# Designing a minibinder against peroxisome biogenesis protein 19-2

The target is peroxisome biogenesis protein 19-2, a flowering-plant member of the PEX19 family, which delivers membrane proteins to peroxisomes. The site is largely helical, with a hydrophobic surface bordered by glutamates and glutamines.

Target sequence: MESLVETMFQQLLSKEILHEPMKEIELKYPQWLEAHKDGLNQEDYDRYSHQYELIKNLNEVYEQDPDNFPKIVDLMQKMQECGQPPSDIVRELAPDLDFSNLGLL

Starting binder, 65 residues: SLSPKEKRKRKRRELEIQYEIKEKKFDELLEFVKENGYSPDVIKKVETLKEVVLKILQIRISALN

A model of the two together, with the target as the first chain:
Amino acid sequence: MESLVETMFQQLLSKEILHEPMKEIELKYPQWLEAHKDGLNQEDYDRYSHQYELIKNLNEVYEQDPDNFPKIVDLMQKMQECGQPPSDIVRELAPDLDFSNLGLL
Amino acid sequence: SLSPKEKRKRKRRELEIQYEIKEKKFDELLEFVKENGYSPDVIKKVETLKEVVLKILQIRISALN
């Protein structure tokens, strides 16, 4: 990837802005997964567990190797491919967020 | 010092400013890669990153209402 694009990724994905929000999201997953493990079908449980692993890995990169932007990009792409977070977690974190605007995300 | 409500309002404003900055920079980057002949895979990568980053910030901004 050319150096200008890499420079802009460094500015856009830096931990100073994103680590705290991602940590807040991460912290909601263990209780949510435990509360819903018996009610979710296996495919959904596996998907949400995978989301949690990806988020943990991203936060570990921000904590231990924050200049590893290729890894940060890879993890964010995998997070997007894993689908939307649980609606309950989003509502808990952001009760005013209107889910009817999902197309805007 | 600041009350919990005032700290939340200040943090929310800070994140709103960062949201606007990142949205503009992602749009500039997207225009750059489209104009300079980057592959569709790179263009899609930039679009994906814009979506993920802005969703993270939007969720956090809304949490601080």
């Amino acid at each position: 990837m050319e150096s200008l694009v890499e420079t802009m990724f460094q500015q856009l994905l830096s931990k100073e802005i994103l680590h705290e929000p991602m940590k807040e999201i991460e912290l909601k997953y263990p209780q949510w997964l435990e509360a819903h493990k018996d009610g979710l079908n296996q495919e959904d449980y596996d998907r949400y567990s995978h989301q949690y692993e990806l988020i943990k890995n991203l936060n570990e990169v921000y904590e231990q190797d924050p200049d590893n932007f290729p890894k940060i990009v890879d993890l964010m792409q995998k997070m997007q491919e894993c689908g939307q977070p649980p609606s309950d977690i989003v509502r808990e974190l952001a009760p005013d967020l209107d889910f009817s605007n999902l197309g805007l995300l | 010092s600041l009350s919990p409500k005032e700290k939340r309002k200040r943090k929310r404003r800070e994140l709103e400013i960062q949201y606007e900055i990142k949205e503009k920079k992602f749009d500039e980057l997207l225009e750059f890669v489209k104009e300079n002949g980057y592959s569709p895979d790179v263009i899609k990568k930039v679009e994906t990153l814009k979506e993920v980053v802005l969703k993270i910030l939007q969720i956090r901004i809304s949490a601080l209402n």

Binder helix 1 lies along target V5, M8, F9, L12 and I17, while helix 2 runs past target V73, M76 and Q80 toward P21. All structures and changes in binding here come from computation, not experiment. Every mutation is in the binder, and each mutant is compared with the working design, the best one so far.

## Mutant 1

With K55→S, I59→L, R60→Y and S62→Y, predicted affinity decreases. Binder Y60 replaces a salt bridge to target E20 with a hydrogen bond and lies against E20, P21 and E24. Binder L59 trades target L93 for I25, Y62 trades target A94 for L97, and S55 has no lasting contact. No single mutation can be blamed, and none is kept.

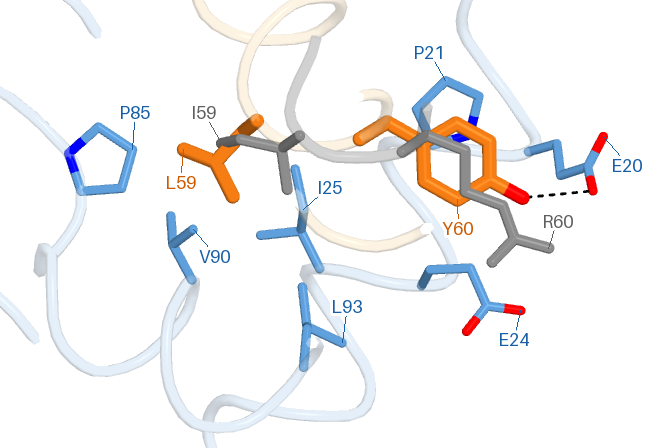
I59→L and R60→Y near target E20, P21, E24, I25 and V90, with old side chains gray, new ones orange and target residues blue. Throughout, dashed lines are the polar contacts of just the one model drawn; the description keeps to bonds found in a majority of the models.

## Mutant 2

V42→I leaves predicted affinity about the same. Neither side chain makes steady contact with the target from this spot on helix 2, so the extra methyl group seems to have little to do. The starting binder remains the working design.

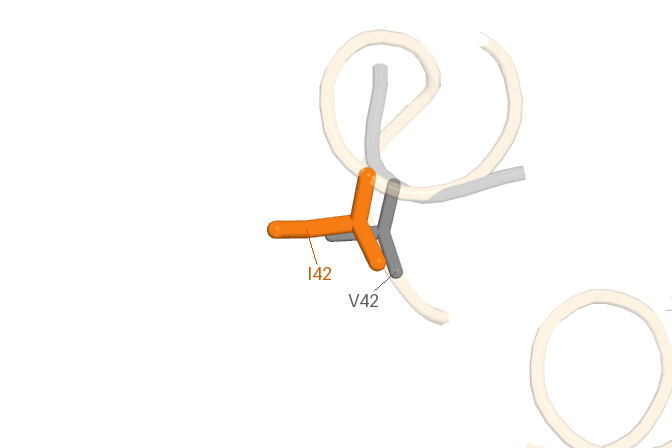
V42→I, with no target residue near enough to draw.

## Mutant 3

The predicted effect of Q18→D, F26→Y, E51→D and R60→V is negative. Binder V60 still meets target P21 but cannot form the salt bridge to E20, and the shorter D18 only grazes target I17. Binder Y26 and D51 keep their partners, target L12 and Q80. The lost charge pair may contribute, though contacts elsewhere also go. The set is dropped.

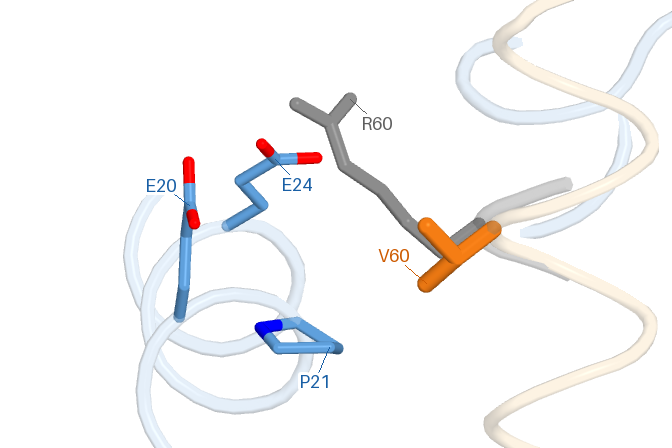
R60→V beside target E20, P21 and E24.

## Mutant 4

Combining Q18→I, K22→Q, F26→W and R60→Y increases predicted affinity. Where phenylalanine reached only target L12, binder W26 spans F9, L12 and L13, a hydrophobic patch well suited to a broad indole ring. Binder Q22 keeps a hydrogen bond to the target L12 backbone, while I18 only skims target I17. Binder Y60 again hydrogen-bonds to target E20 and rests against P21 and E24.

The wider reach of tryptophan is an attractive explanation, but it is not isolated here. All four mutations enter the working design.

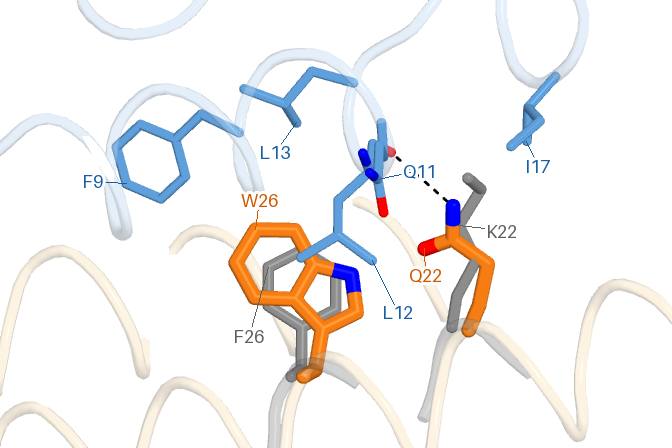
K22→Q and F26→W against target F9, Q11, L12, L13 and I17.

## Mutant 5

Predicted affinity decreases with K11→Q, L29→V, Y38→F and K55→L. Neutral binder Q11 loses the salt bridge to target E20. In helix 1, binder L29 covered target V5, M8 and F9, but the shorter valine reaches only M8. Binder F38 adds target M1, and position 55 stays marginal. Either loss could matter, and the mutations are discarded.

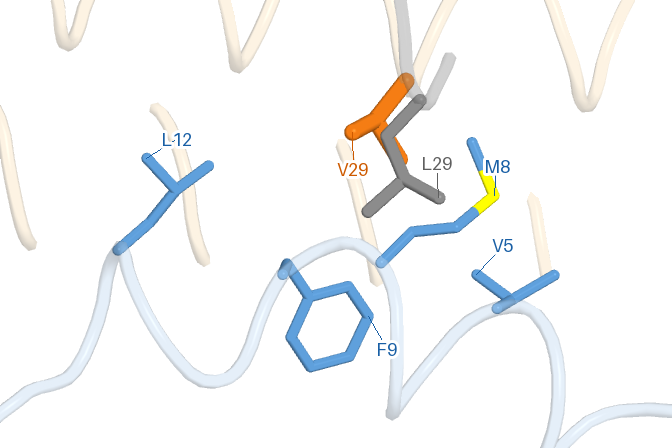
L29→V facing target V5, M8, F9 and L12.

## Mutant 6

Q22→A alone has a strongly negative predicted effect. The binder's glutamine hydrogen-bonded to the target L12 backbone and lay against L12 and I17, whereas alanine just brushes L12. Removing both the polar link and the packing probably explains the size of the drop. Glutamine stays.

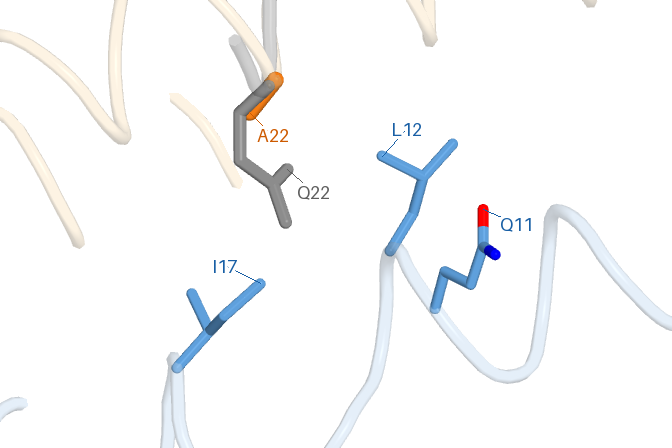
Q22→A near target Q11, L12 and I17.

## Mutant 7

With L29→E, predicted affinity decreases sharply. Binder E29 retains target M8 but loses V5 and F9. A carboxylate is costly to strip of water and has no charged partner in this nonpolar patch, which probably compounds the lost packing. Leucine is retained.

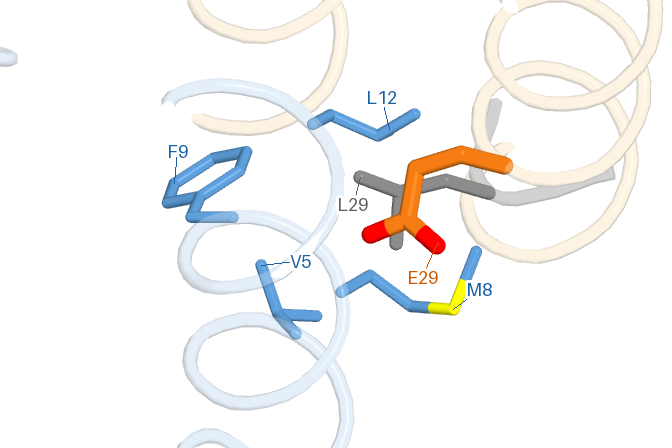
L29→E next to target V5, M8, F9 and L12.

## Mutant 8

Q22→L decreases predicted affinity, though less than alanine does. Binder L22 still contacts target I17 but loses L12, including the backbone hydrogen bond. This suggests that bulk supplies part of what position 22 needs, and a hydrogen-bond donor supplies more. The working design keeps Q22.

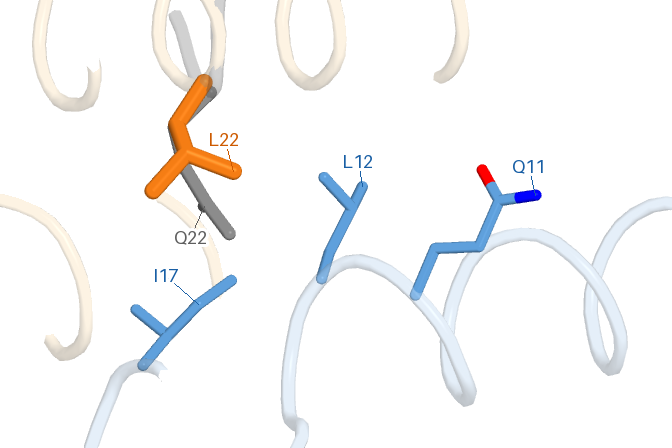
Q22→L beside target Q11, L12 and I17.

## Mutant 9

For T48→L with L57→F, the predicted effect is negative. Both larger helix 2 side chains gain contact: binder L48 adds target Q77, and F57 adds target P21 to I17 and L18. However, binder Q22 loses its hold on target L12, hydrogen bond included. The added bulk may shift the binder enough to disturb helix 1. Neither mutation is kept.

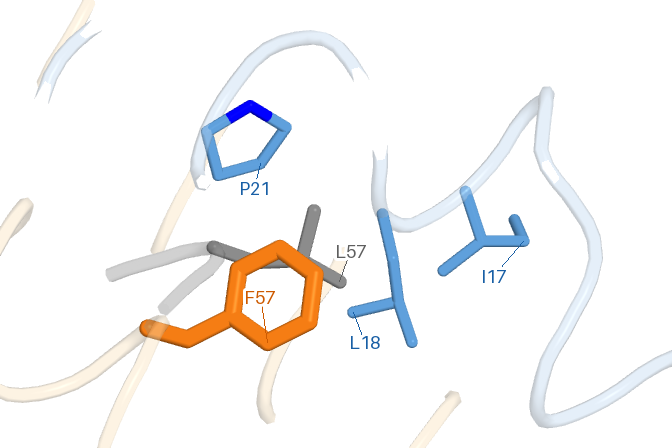
L57→F against target I17, L18 and P21.

## Mutant 10

I18→V, K25→M, L49→Y and L57→A together decrease predicted affinity greatly. The mutant cannot be placed reliably on the target, so its contacts are unknown. Previously, binder L49 sat among target F9, V73 and M76, and L57 covered target I17 and L18. Tyrosine could crowd the first site and alanine underfill the second, but that is conjecture. The set is rejected.

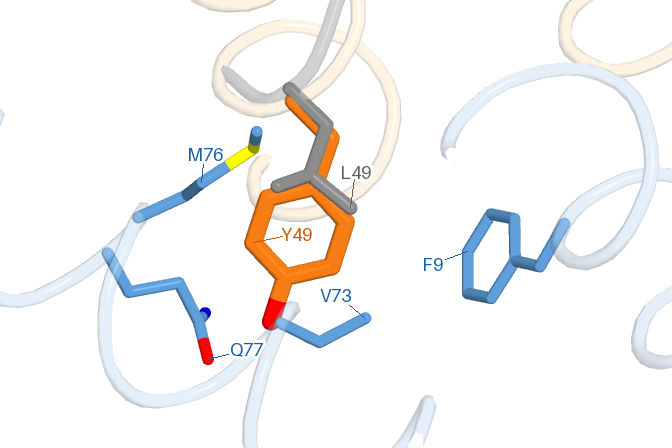
L49→Y, laid onto the earlier design's pose, with target F9, V73, M76 and Q77.

## Mutant 11

The pair Y38→L and V42→I has a positive predicted effect. In the binder's loop, position 38 moves from target V5 to M1, and I42 now reaches target E2. Binder F32 also picks up target M1, and K55 gains a hydrogen bond to target Q84.

The binder seems to fit the target's N-terminus better. V42→I was neutral in the starting binder, which points to leucine or the combination, but Y38→L is never tested alone. Both are carried forward.

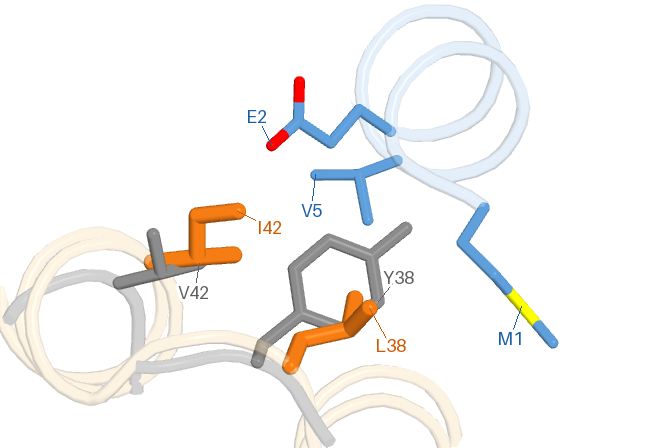
Y38→L and V42→I near target M1, E2 and V5.

## Mutant 12

K25→E has an essentially neutral predicted effect. Both binder side chains lean on target L12 despite their opposite charges, so the contact probably relies on the nonpolar stem they share. Lysine remains.

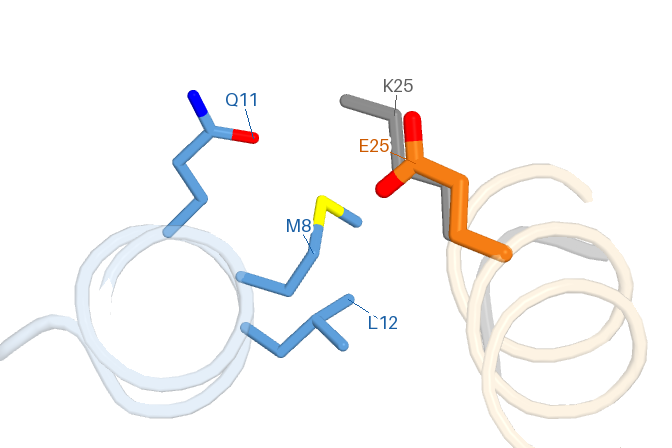
K25→E alongside target M8, Q11 and L12.

## Mutant 13

Predicted affinity decreases steeply with L29→W, N36→E, V46→K and N65→Y, and no dependable binding arrangement emerges. Binder L29 and V46 both contacted target F9, so an oversized ring or a charge there could be disruptive. Binder N36 and N65 had more peripheral partners, target M1 and D96. The cause is unresolved, and nothing is kept.

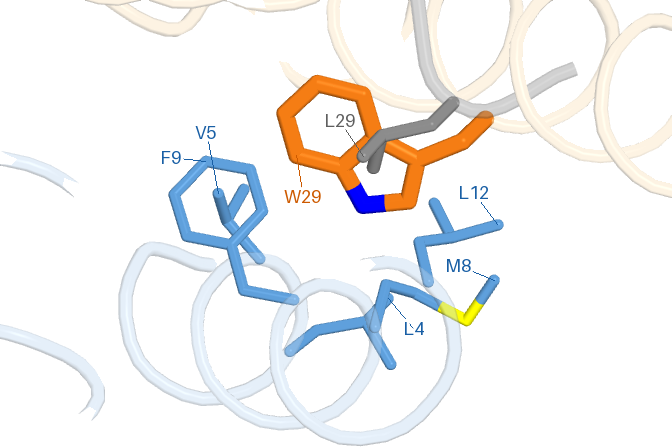
L29→W, laid onto the earlier design's pose, with target L4, V5, M8, F9 and L12.

## Mutant 14

E51→Y, I56→M, Y60→M and A63→L have a large negative predicted effect. Binder positions 51 and 60 lose their hydrogen bonds to target Q80 and E20, and position 63 loses its backbone bond to target L93. Binder M56 does add target I25 and M79, and L63 meets target K28. The new packing apparently fails to replace the polar links, and the set is dropped.

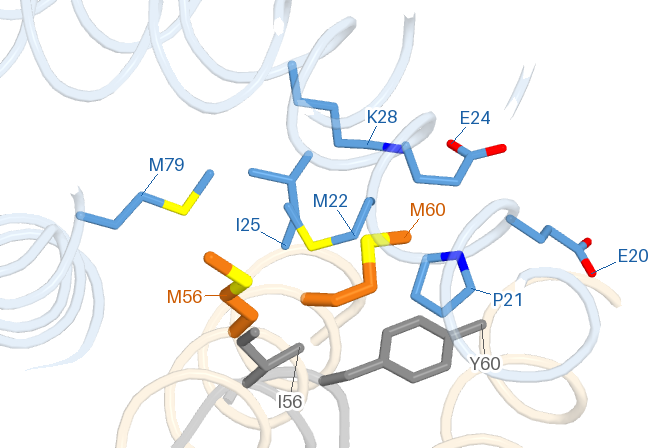
Y60→M and I56→M among target E20, P21, M22, E24, I25 and M79.

## Mutant 15

With I18→L and W26→Y, predicted affinity decreases. Binder L18 contacts target I17 more fully, but Y26 reaches only target L12, giving up F9 and L13. Phenylalanine had the same limited reach, which supports a role for the larger ring without isolating it. The working design is unchanged.

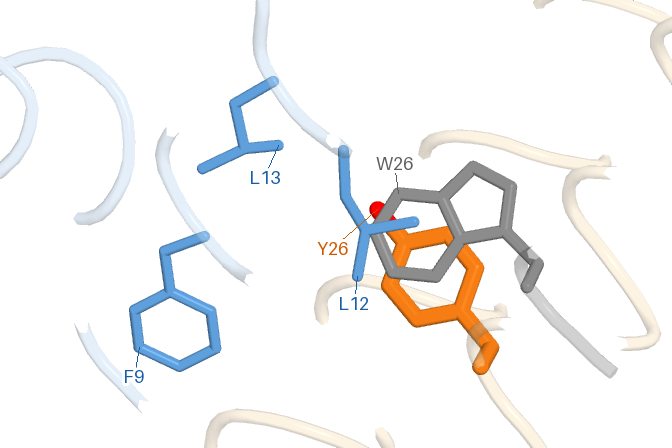
W26→Y facing target F9, L12 and L13.

## Mutant 16

The predicted effect of V52→P is negative. Binder P52 keeps target Q80 but loses M76, and T48, a turn away, loses target Q77 and Q80. Proline lacks the backbone NH that a helix needs, so it probably distorts this stretch of helix 2. Valine stays.

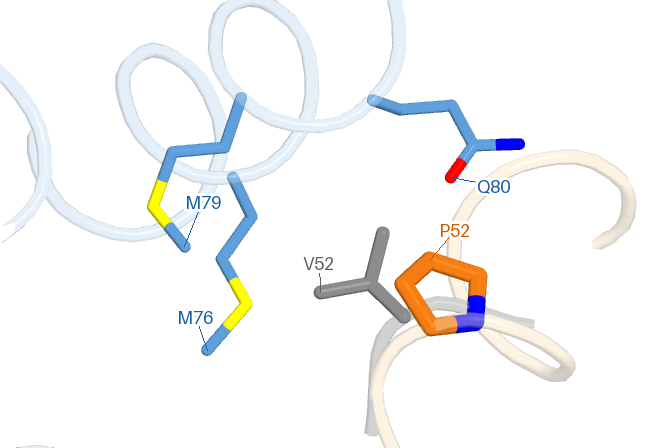
V52→P near target M76, M79 and Q80.

## Mutant 17

K7→E makes little difference to predicted affinity. This position early in helix 1 has no stable target contact with either side chain, which probably explains why reversing its charge is tolerated. The mutation is not adopted.

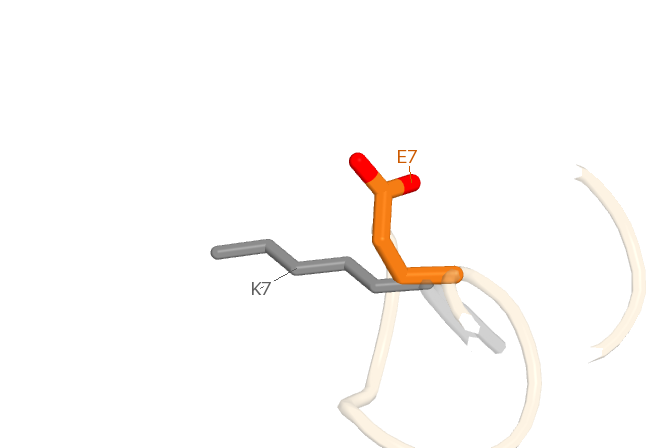
K7→E, with no target residue within drawing range.

## Mutant 18

I18→V plus K45→R decreases predicted affinity. Binder position 18 remains on the fringe of target I17, while R45 keeps target V73 and Q77 but loses F9. Arginine's broad head may fit this hydrophobic edge less well than lysine does, although valine could share the blame. Both are left out.

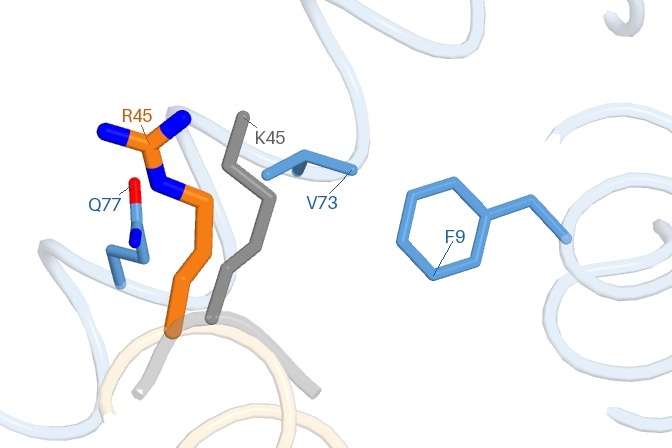
K45→R beside target F9, V73 and Q77.

## Mutant 19

L15→A increases predicted affinity. Neither side chain at this helix 1 position holds a steady target contact. Elsewhere, binder I56 gains target I25, while a few contacts disappear, including the hydrogen bond from binder K55 to target Q84. The contacts do not explain the gain. The mutation is kept.

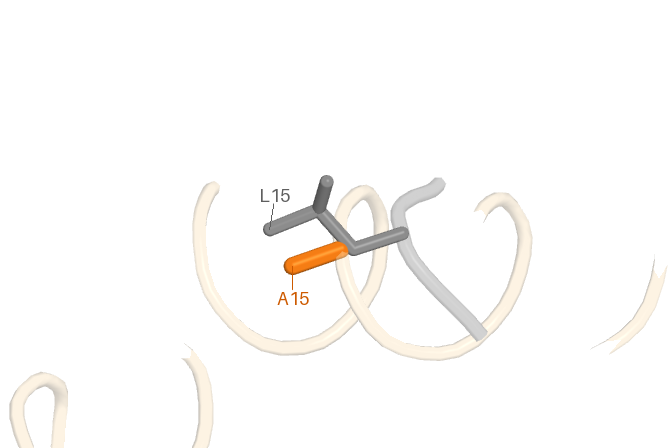
L15→A, with no target residue close enough to show.

## The final design

Mutant 19 is the best overall, carrying L15→A, Q18→I, K22→Q, F26→W, Y38→L, V42→I and R60→Y. Its predicted affinity is far higher than that of the starting binder, and its interface is modelled with confidence.

Final sequence: SLSPKEKRKRKRREAEIIYEIQEKKWDELLEFVKENGLSPDIIKKVETLKEVVLKILQIYISALN

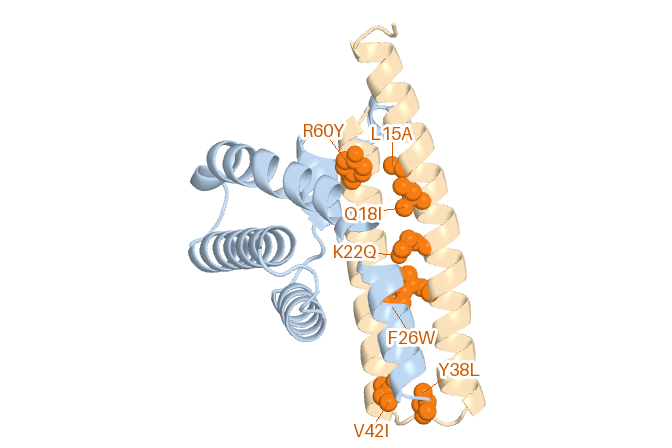
The final complex, with the target pale blue, the binder pale orange and side chains that differ from the start as orange spheres.

## What this target wants

The predictions favor well-fitted hydrophobic side chains around target F9. On helix 1, that means leucine at binder position 29, covering target V5, M8 and F9, and probably tryptophan at 26, spanning target F9, L12 and L13. On helix 2, the favored design uses V46, L49, V52 and the stem of K45 against target F9, V73 and M76, with V53, I56 and L57 continuing toward target L18 and M22. Binder L38 and I42 are favored as a pair near the target's N-terminus, and alanine beats leucine at 15 for unclear reasons.

Around this core, the predictions favor polar links. The clearest is binder Q22 to the target L12 backbone. Binder K11 and Y60 to target E20, and binder E51 to target Q80, look worth keeping too, though they change only in combinations.

The predictions argue against glutamate at binder position 29, alanine or leucine at 22, and proline at 52. Extra bulk in the core is also suspect, even when it adds contacts. Binder positions 7 and 25 tolerate charge reversal with little predicted effect.